Side-chain swaps in a minibinder against ribonuclease VapC

The surface this binder covers on ribonuclease VapC, from Streptomycetaceae, is built from the target's N-terminal segment, a helix running into a loop, and a nearby strand. It mixes small and hydrophobic side chains with exposed backbone and a few acidic groups. The binder, an 87-residue minibinder, meets it with its second and third helices.

Target sequence: MIVADYLIDTSAVRRLLRDTALVLPWHASVEAGLVGVCPITELEILRSARNSGEAAHLDDWLGNLYLPYETDERDIRRARAVQRKLTHTGGHRAPGPSDLIIAATAERHRLALLHDDNDFEAIAKVTGQPLARVTGSLP

Starting binder: DYREQLEELREQIAELRGAPVDDDTFEEIREVVRELKRIRRELERELEESDDPELEEIWEELEEAFEEALEVAREFVRRYEAQLRAQ

The two are predicted to dock like this:
């Protein structure tokens, strides 16, 4: 079993792309292959491509930087269970389906979730899973 | 031959363990990880088309080599970060 340290979500991928000052602390880990990605994040990043050439470029770029980790039915079931708990706390917009599934994937693979979205902090209050915000220092 | 490539990469990984913290070492680590990723992608495609037990055995060897490389990378990054803070 190949073991990265983190699973990156869509928000953190986008943040690293646009903020070169943030890249330095995370650059070494990403370039060294210590950060994984799941299919949900890949689909969300590839959805931003405007044509097949751009999609191929983004796909190559993701494969060069990140290790692939699978998402499966267990992650969907876990995401639904977490969603139910968050809904019972009421009052605020629930995290979206993608965030829930990405978090469940990270939890099952025992990876810290690398993110830039407060929705994951709400999820982690329920699950207790480890997080790293891309704007923070490496642990 | 995958086995030969993996053996060469594992020797390279062993030489990188504890190596000096510098840009050349970092580039070598990145190259090893890049080559392991390439082999993984090629082997995944072959495993989609075949149930060959020899390919499955090579996959297990790939996973071992990758774990070794990531351990070296993890230690290097930790040392690299410490060196930057000391400057």
């Amino acid at each position: 079993m190949i073991v990265a340290d983190y699973l990156i979500d869509t928000s953190a991928v986008r943040r690293l792309l646009r903020d070169t000052a943030l890249v330095l602390p995370w650059h070494a880990s990403v370039e060294a292959g210590l950060v994984g990605v799941c299919p949900i994040t890949e689909l969300e990043i590839l959805r931003s491509a405007r044509n097949s050439g751009e999609a191929a470029h983004l796909d190559d770029w993701l494969g060069n930087l990140y290790l692939p980790y699978e998402t499966d039915e267990r992650d969907i079931r876990r995401a639904r269970a977490v969603q139910r708990k968050l809904t019972h706390t009421g009052g605020h917009r629930a995290p979206g389906p993608s965030d829930l599934i990405i978090a469940a994937t990270a939890e099952r693979h025992r990876l810290a979730l690398l993110h830039d979205d407060n929705d994951f902090e709400a999820i982690a209050k329920v699950t207790g899973q480890p997080l790293a915000r891309v704007t923070g220092s490496l642990p | 031959d995958y086995r030969e490539q993996l053996e060469e990469l594992r020797e390279q990984i062993a030489e990188l363990r504890g190596a000096p913290v510098d840009d050349d070492t970092f580039e070598e680590i990145r190259e090893v990880v890049r080559e392991l990723k390439r082999i993984r992608r090629e082997l995944e495609r072959e495993l989609e088309e075949s149930d060959d037990p020899e390919l499955e055995e090579i996959w297990e060897e790939l996973e071992e080599a990758f774990e070794e490389a990531l351990e070296v990378a993890r230690e290097f990054v930790r040392r690299y970060e410490a060196q930057l803070r000391a400057q």

All structures and binding outcomes here are computed predictions, not measurements. Each candidate makes several swaps in the parent sequence, the best design so far, so no swap can take sole credit or blame.

The first candidate carries R30H, F66L and E67V. In helix 2, Arg30 forms a salt bridge with target Glu31; in helix 3, Phe66 packs against target Ile2 and Leu67, and Glu67 grazes target Met1. The variant is predicted to perform worse than the parent sequence. It finds no reliable placement, which leaves the cause open.

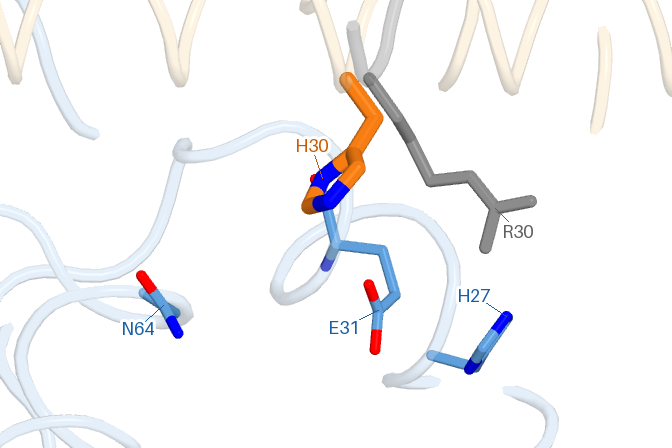
R30H near target His27, Glu31 and Asn64, with the old side chain gray, the new one orange and target residues blue. Here and below, any dashes link polar atoms that lie close in one sampled model; only those that persist from model to model count as bonds in the text.

Next come F26R, E27Q and V33I, all in helix 2. Phe26 rests on target Ala28 and Val33 on target Ala32, while Glu27 has no steady partner. The predicted effect is to reduce binding greatly. No convincing complex forms, but arginine plausibly makes a poor cover for an alanine's methyl group.

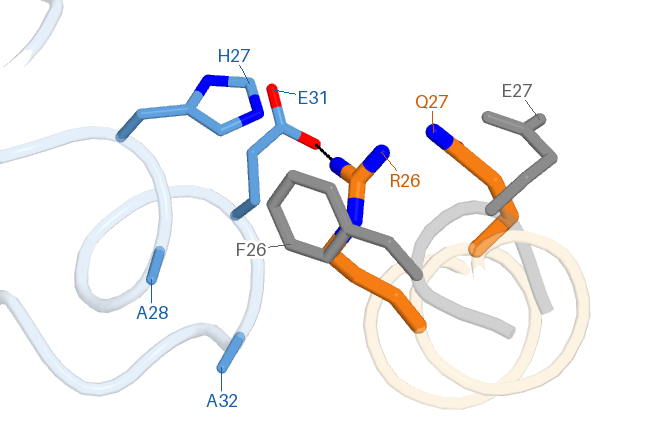
F26R and E27Q near target Ala28, Glu31 and Ala32.

L70E, R74Q and V77I alter helix 3. All three old residues touch target Leu34, and Arg74 also forms a salt bridge with target Asp5. As modeled, the swaps appear to impair binding. The binder's position is uncertain, though removing a positive charge and adding a negative one near target Asp5 is probably unfavorable.

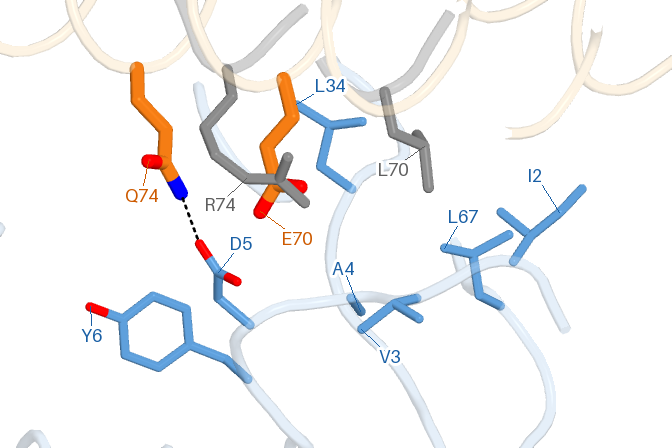
L70E and R74Q near target Val3, Asp5 and Leu34.

D23E, F26L and K37L return to helix 2. Asp23 has no steady contact, Phe26 lies on target Ala28, and Lys37 touches target Leu67 and hydrogen-bonds to the backbone of target Asn64 and Leu65. Predicted binding is greatly improved, and this becomes the parent sequence. The binder shifts, giving up its packing on target Ile2. Glu23 hydrogen-bonds to target His27, Leu26 packs on target Glu31 and Ala32, and Leu37 meets target Tyr69. Glutamate's extra reach and leucine's hydrophobic fit against a ring may both favor the new seating.

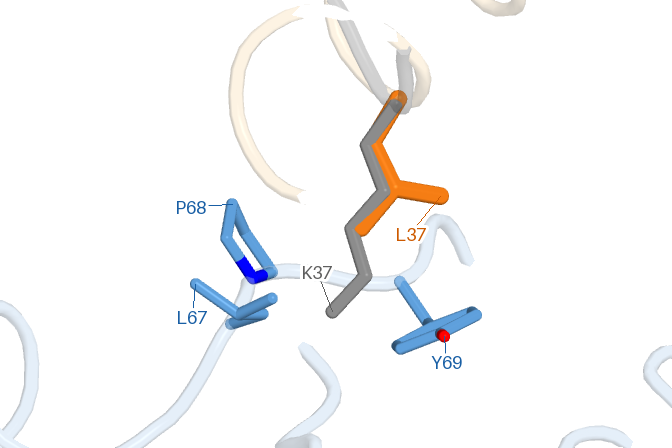
K37L near target Leu67, Pro68 and Tyr69, with the old binder laid onto the new pose.

The next candidate combines R34N, F66I and R85E. Arg34, in helix 2, hydrogen-bonds to the backbone of target Gly63 and lies along target Leu67. Phe66 brushes target Tyr69, and Arg85, ending helix 3, brushes target Met1. Compared with the parent sequence, it shows a large loss of predicted affinity. Asn34 only grazes target Leu67, and the other two lose touch. Asparagine is probably too short to reach that backbone.

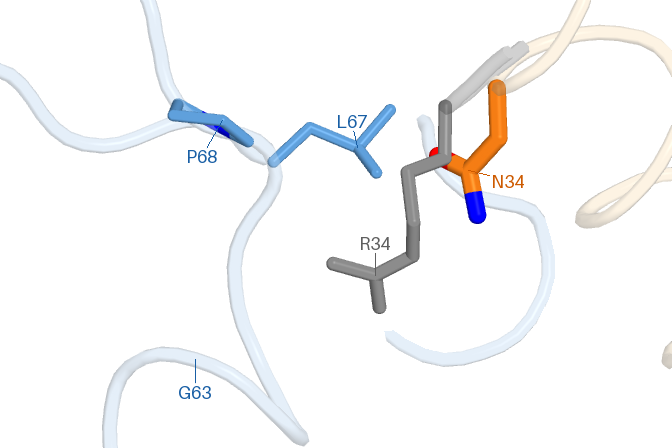
R34N near target Gly63, Leu67 and Pro68.

In Q5E, R30G and L62T, only Arg30 has steady contacts: it spans target Glu31 to Gly33, pairs with that glutamate and reaches target Asn64 and Leu67. The variant is predicted to perform better and becomes the parent sequence. Gly30 barely meets the target, and Glu5 and Thr62 stay clear. However, Val33 now packs on target Gly33, Leu26 on target Ala28, and Arg34 bonds to the backbone of target Asn64. Removing a bulky side chain may let its neighbors settle in, outweighing a lost salt bridge.

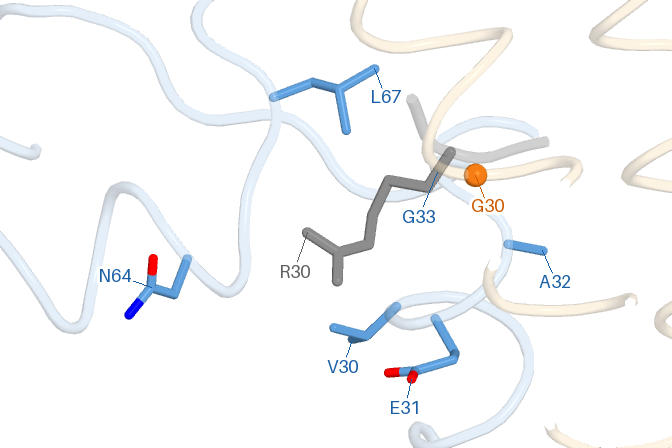
R30G near target Glu31, Ala32, Gly33 and Asn64.

E27Q, R74F and R78K follow. Glu27 sits near the like-charged target Glu31. In helix 3, Arg74 pairs with target Asp5 and touches target Val3 and Leu34, while Arg78 rests on target Val3. The modeled effect is a sharp reduction in binding. Phe74 packs only on target Ala4, Lys78 loses contact, and Gln27 grazes target Glu31. Losing the Asp5 salt bridge likely costs more than easing the repulsion returns.

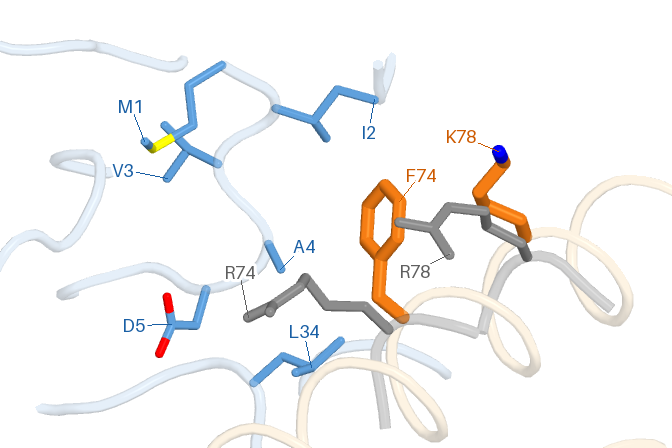
R74F and R78K near target Val3, Ala4, Asp5 and Leu34.

Another candidate makes L26A, L70M and Y80K. Leu26 covers target Ala28 and Glu31, Leu70 leans on target Asp5, and Tyr80, in helix 3, also covers target Ala28. In the model, this appears to impair binding severely. No dependable pose emerges, perhaps because two hydrophobic contacts with target Ala28 are changed at once.

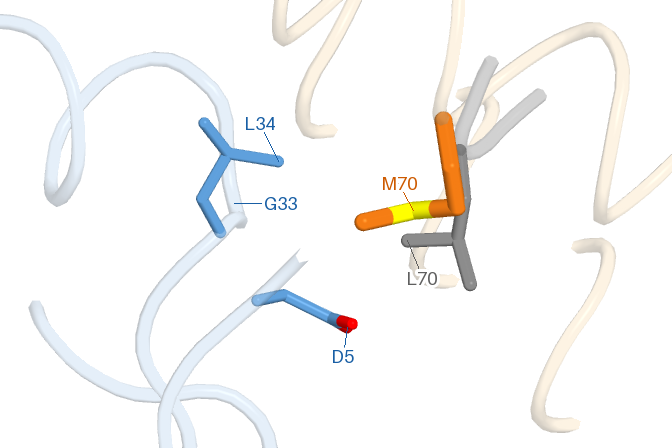
L70M near target Asp5, Gly33 and Leu34.

L26V, R45K and A73W change Leu26 on target Ala28 and Glu31, helix 2's Arg45, paired with target Glu70, and helix 3's Ala73, tucked against target Ala32 and Leu34. Predicted binding is heavily impaired. The model cannot place this binder with confidence. Tryptophan probably overfills a space where even alanine touches the target.

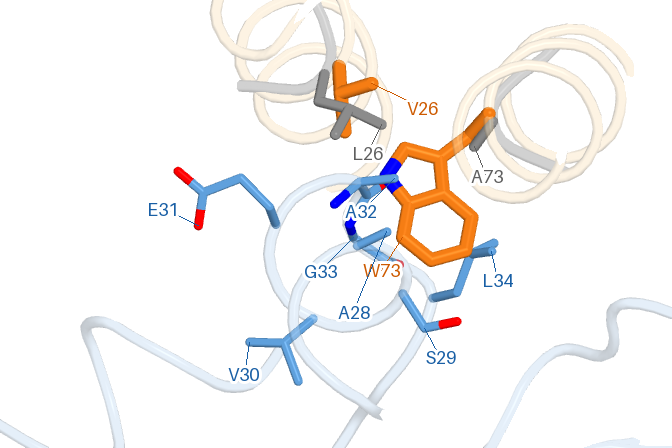
A73W and L26V near target Ala28, Ala32 and Leu34, with the variant laid onto the earlier design's pose.

Next are E27D, R40W and R78K. Glu27 neighbors target Glu31, Arg40 in helix 2 skims target Tyr69 and His109, and Arg78 touches target Val3. This binder shows a loss of predicted affinity. Lys78 keeps its contact and adds a bond to the backbone of target Met1, but Asp27 retains the repulsion and Trp40 finds no partner. Leu37 also leaves target Tyr69, so disturbed packing along helix 2 may be responsible.

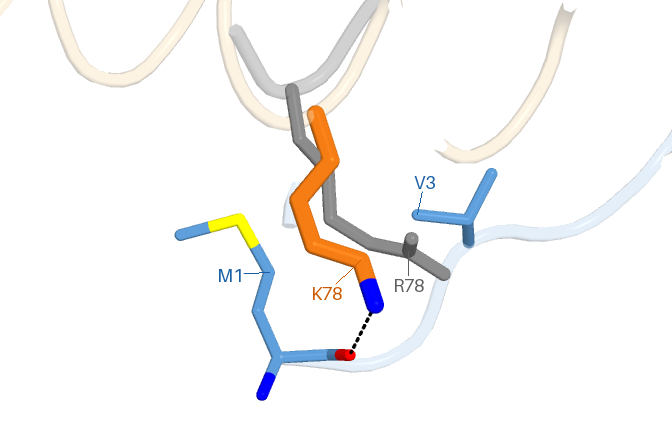
R78K near target Met1 and Val3.

E27R, R41N and E81D alter three charges. Glu27 is still beside target Glu31; Arg41, in helix 2, pairs with target Glu70 and bonds to the backbone of target Pro68; and Glu81, in helix 3, touches target Met1. The candidate is predicted to outperform the parent sequence and replaces it. Arg27 only grazes target Glu31, but the repulsion is gone, which may help. Asn41 keeps the backbone bond without the salt bridge, Asp81 skims target Ala28, and Arg40 gains a hydrogen bond to target His109.

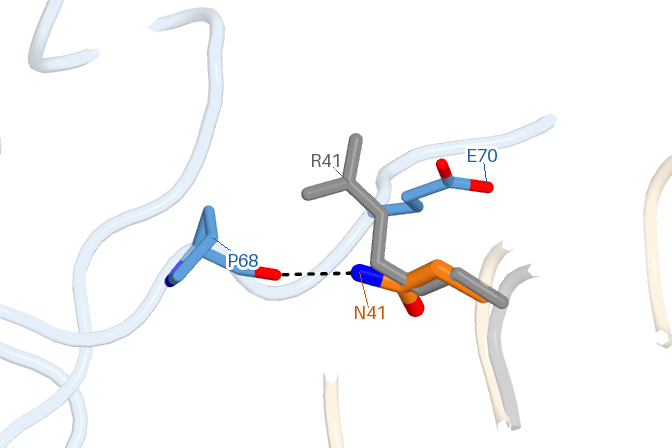
R41N near target Pro68 and Glu70.

The following swaps are L37Y, F66Q and R78V. Leu37 spans target Leu67, Pro68 and Tyr69, Phe66 packs on that same tyrosine, and Arg78 lies on target Val3. Their predicted effect is to reduce binding. Val78 keeps its contact and Tyr37 adds a bond to the backbone of target Pro68, but neither Tyr37 nor Gln66 packs on target Tyr69. Uncovering that ring is a likely cost.

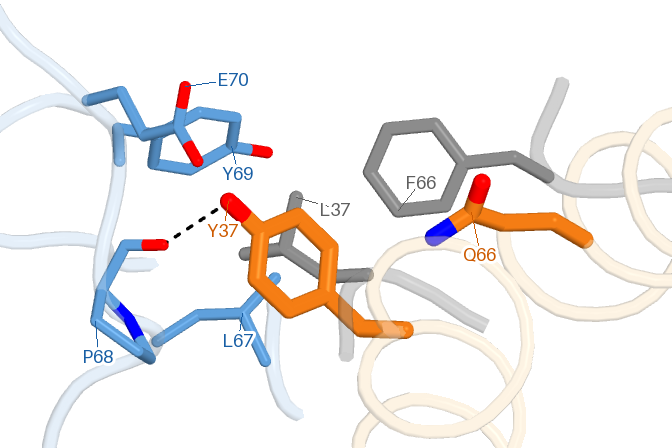
L37Y and F66Q near target Leu67, Pro68 and Tyr69.

L37I, A73V and R78G replace Leu37 on target Leu67 to Tyr69, Ala73 against target Ala32 and Leu34, and Arg78 on target Val3. The modeled swaps appear to weaken binding greatly. With no trustworthy pose, the reason is tentative: isoleucine and valine branch close to the backbone and may crowd snug sites, while glycine offers no side chain.

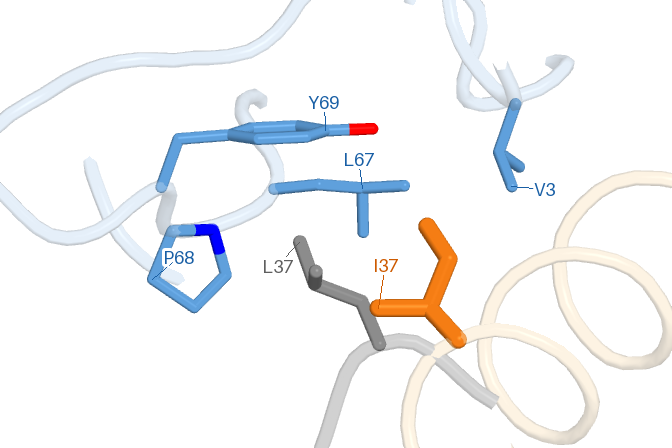
L37I near target Leu67, Pro68 and Tyr69.

Now consider V33Y, R34Y and R74L. Val33 packs on target Gly33 and Leu67, Arg34 bonds to the backbone of target Gly63, Asn64 and Tyr66, and Arg74 pairs with target Asp5. Binding is predicted to be badly impaired. The complex is not confidently modeled. Both arginines' polar grips are presumably lost, and tyrosine may be too large at binder position 33.

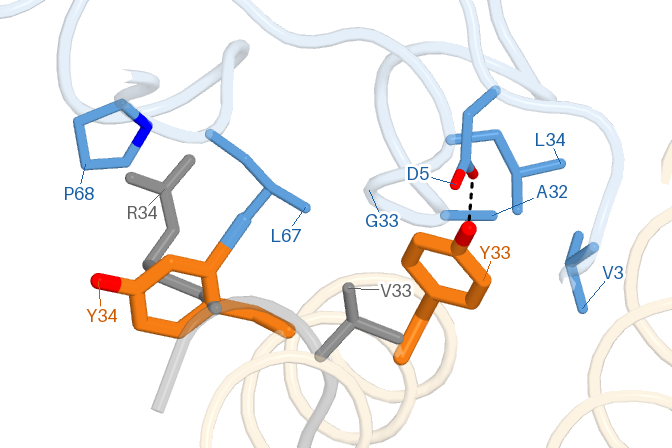
R34Y and V33Y near target Gly33, Leu34 and Leu67.

L70K, R74Y and V77Y rework helix 3. Leu70 touches target Asp5, Arg74 forms the salt bridge to it, and Val77 packs on target Val3, Ala28 and Leu34. Predicted affinity falls relative to the parent sequence. Lys70 takes over the salt bridge, Tyr74 spreads across the target's N-terminus, and Tyr77 reaches target Leu138 and Pro139. Yet Val33 leaves target Gly33 and Arg78 leaves target Val3, suggesting that the rings disturb the close fit.

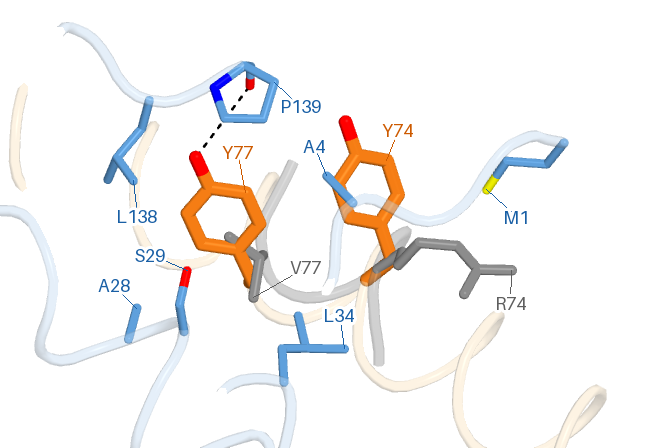
R74Y and V77Y near target Met1, Ala4, Leu34, Leu138 and Pro139.

In V33A, R34K and D81V, the old Val33 rests on target Gly33 and Leu67, Arg34 grips the target backbone, and Asp81 skims target Ala28. The variant is predicted to perform on par with the parent sequence, which is kept. Ala33 barely reaches target Leu67, while Val81 picks up target Met1. Lys34 still bonds to the backbone of target Gly63 and Asn64, so another long, positive side chain seems able to do this job.

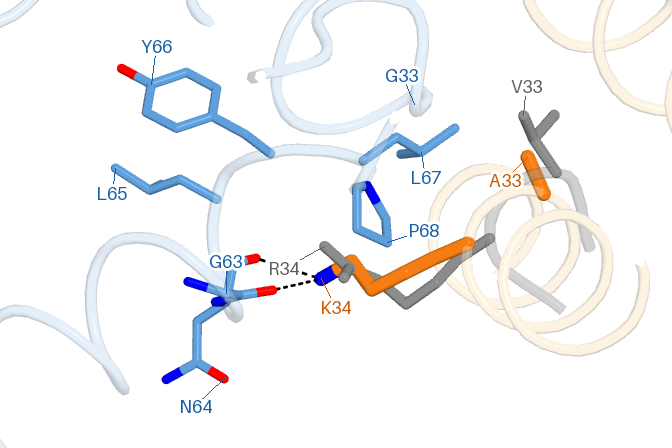
R34K and V33A near target Gly33, Gly63, Asn64 and Leu67.

E23D, R27K and L37F change Glu23, hydrogen-bonded to target His27, Arg27, grazing target Glu31, and Leu37, across target Leu67 to Tyr69. They do essentially nothing to predicted binding, and the parent sequence stays. The shorter Asp23 loses its partner, Lys27 behaves like arginine, and Phe37 covers what leucine did. This suggests that the His27 bond is dispensable and that the hydrophobic patch accepts a nonpolar ring.

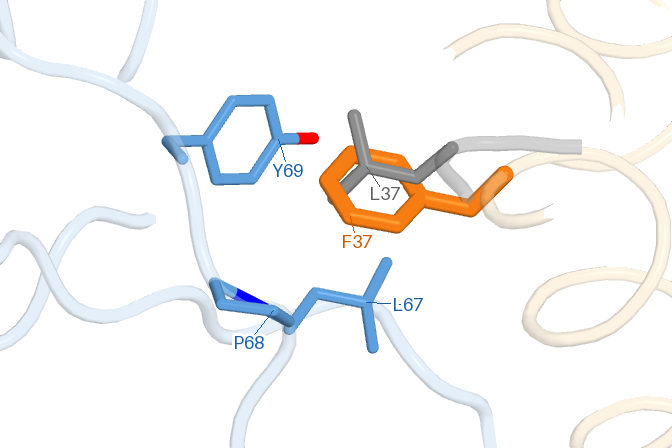
L37F near target Leu67, Pro68 and Tyr69.

The best design carries Q5E, D23E, F26L, E27R, R30G, K37L, R41N, L62T and E81D. It has a confidently modeled interface and is predicted to bind far better than the start.

Final binder: DYREELEELREQIAELRGAPVDEDTLREIGEVVRELLRIRNELERELEESDDPELEEIWEETEEAFEEALEVAREFVRRYDAQLRAQ

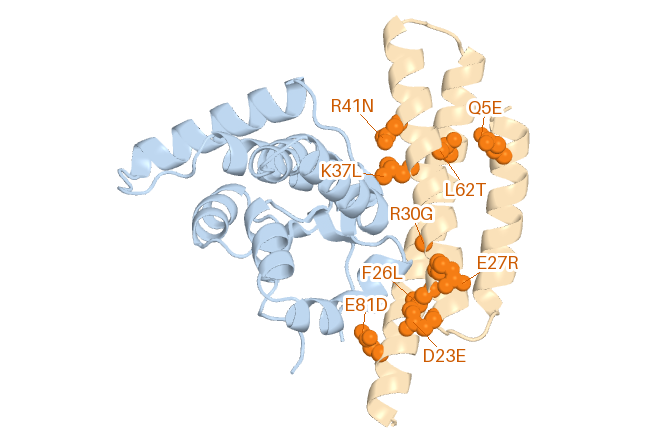
The final complex, with the target pale blue, the binder pale orange and side chains that differ from the start as orange spheres.

Along helix 2, the predictions favor leucine at binder position 26 over target Ala28, and leucine or phenylalanine at 37 over target Leu67 to Tyr69, with Phe66 joining in from helix 3. They favor small residues at binder positions 30 and 33, facing the loop at target Gly33, and arginine or lysine at 34 to reach the backbone of target Gly63 and Asn64. Binder position 27 seems best kept positive beside target Glu31, while Asn41 and Arg45 meet target Pro68 and Glu70.

Along helix 3, they favor Arg74 paired with target Asp5, compact Ala73 and Val77 against target Leu34, and Tyr80 over target Ala28. They argue against extra bulk at binder positions 33, 73 and 77, short side chains at 34, polar ones at 66, and giving up the charge at 74. These preferences are inferred from grouped swaps, but they suggest that a close fit matters more here than keeping every salt bridge.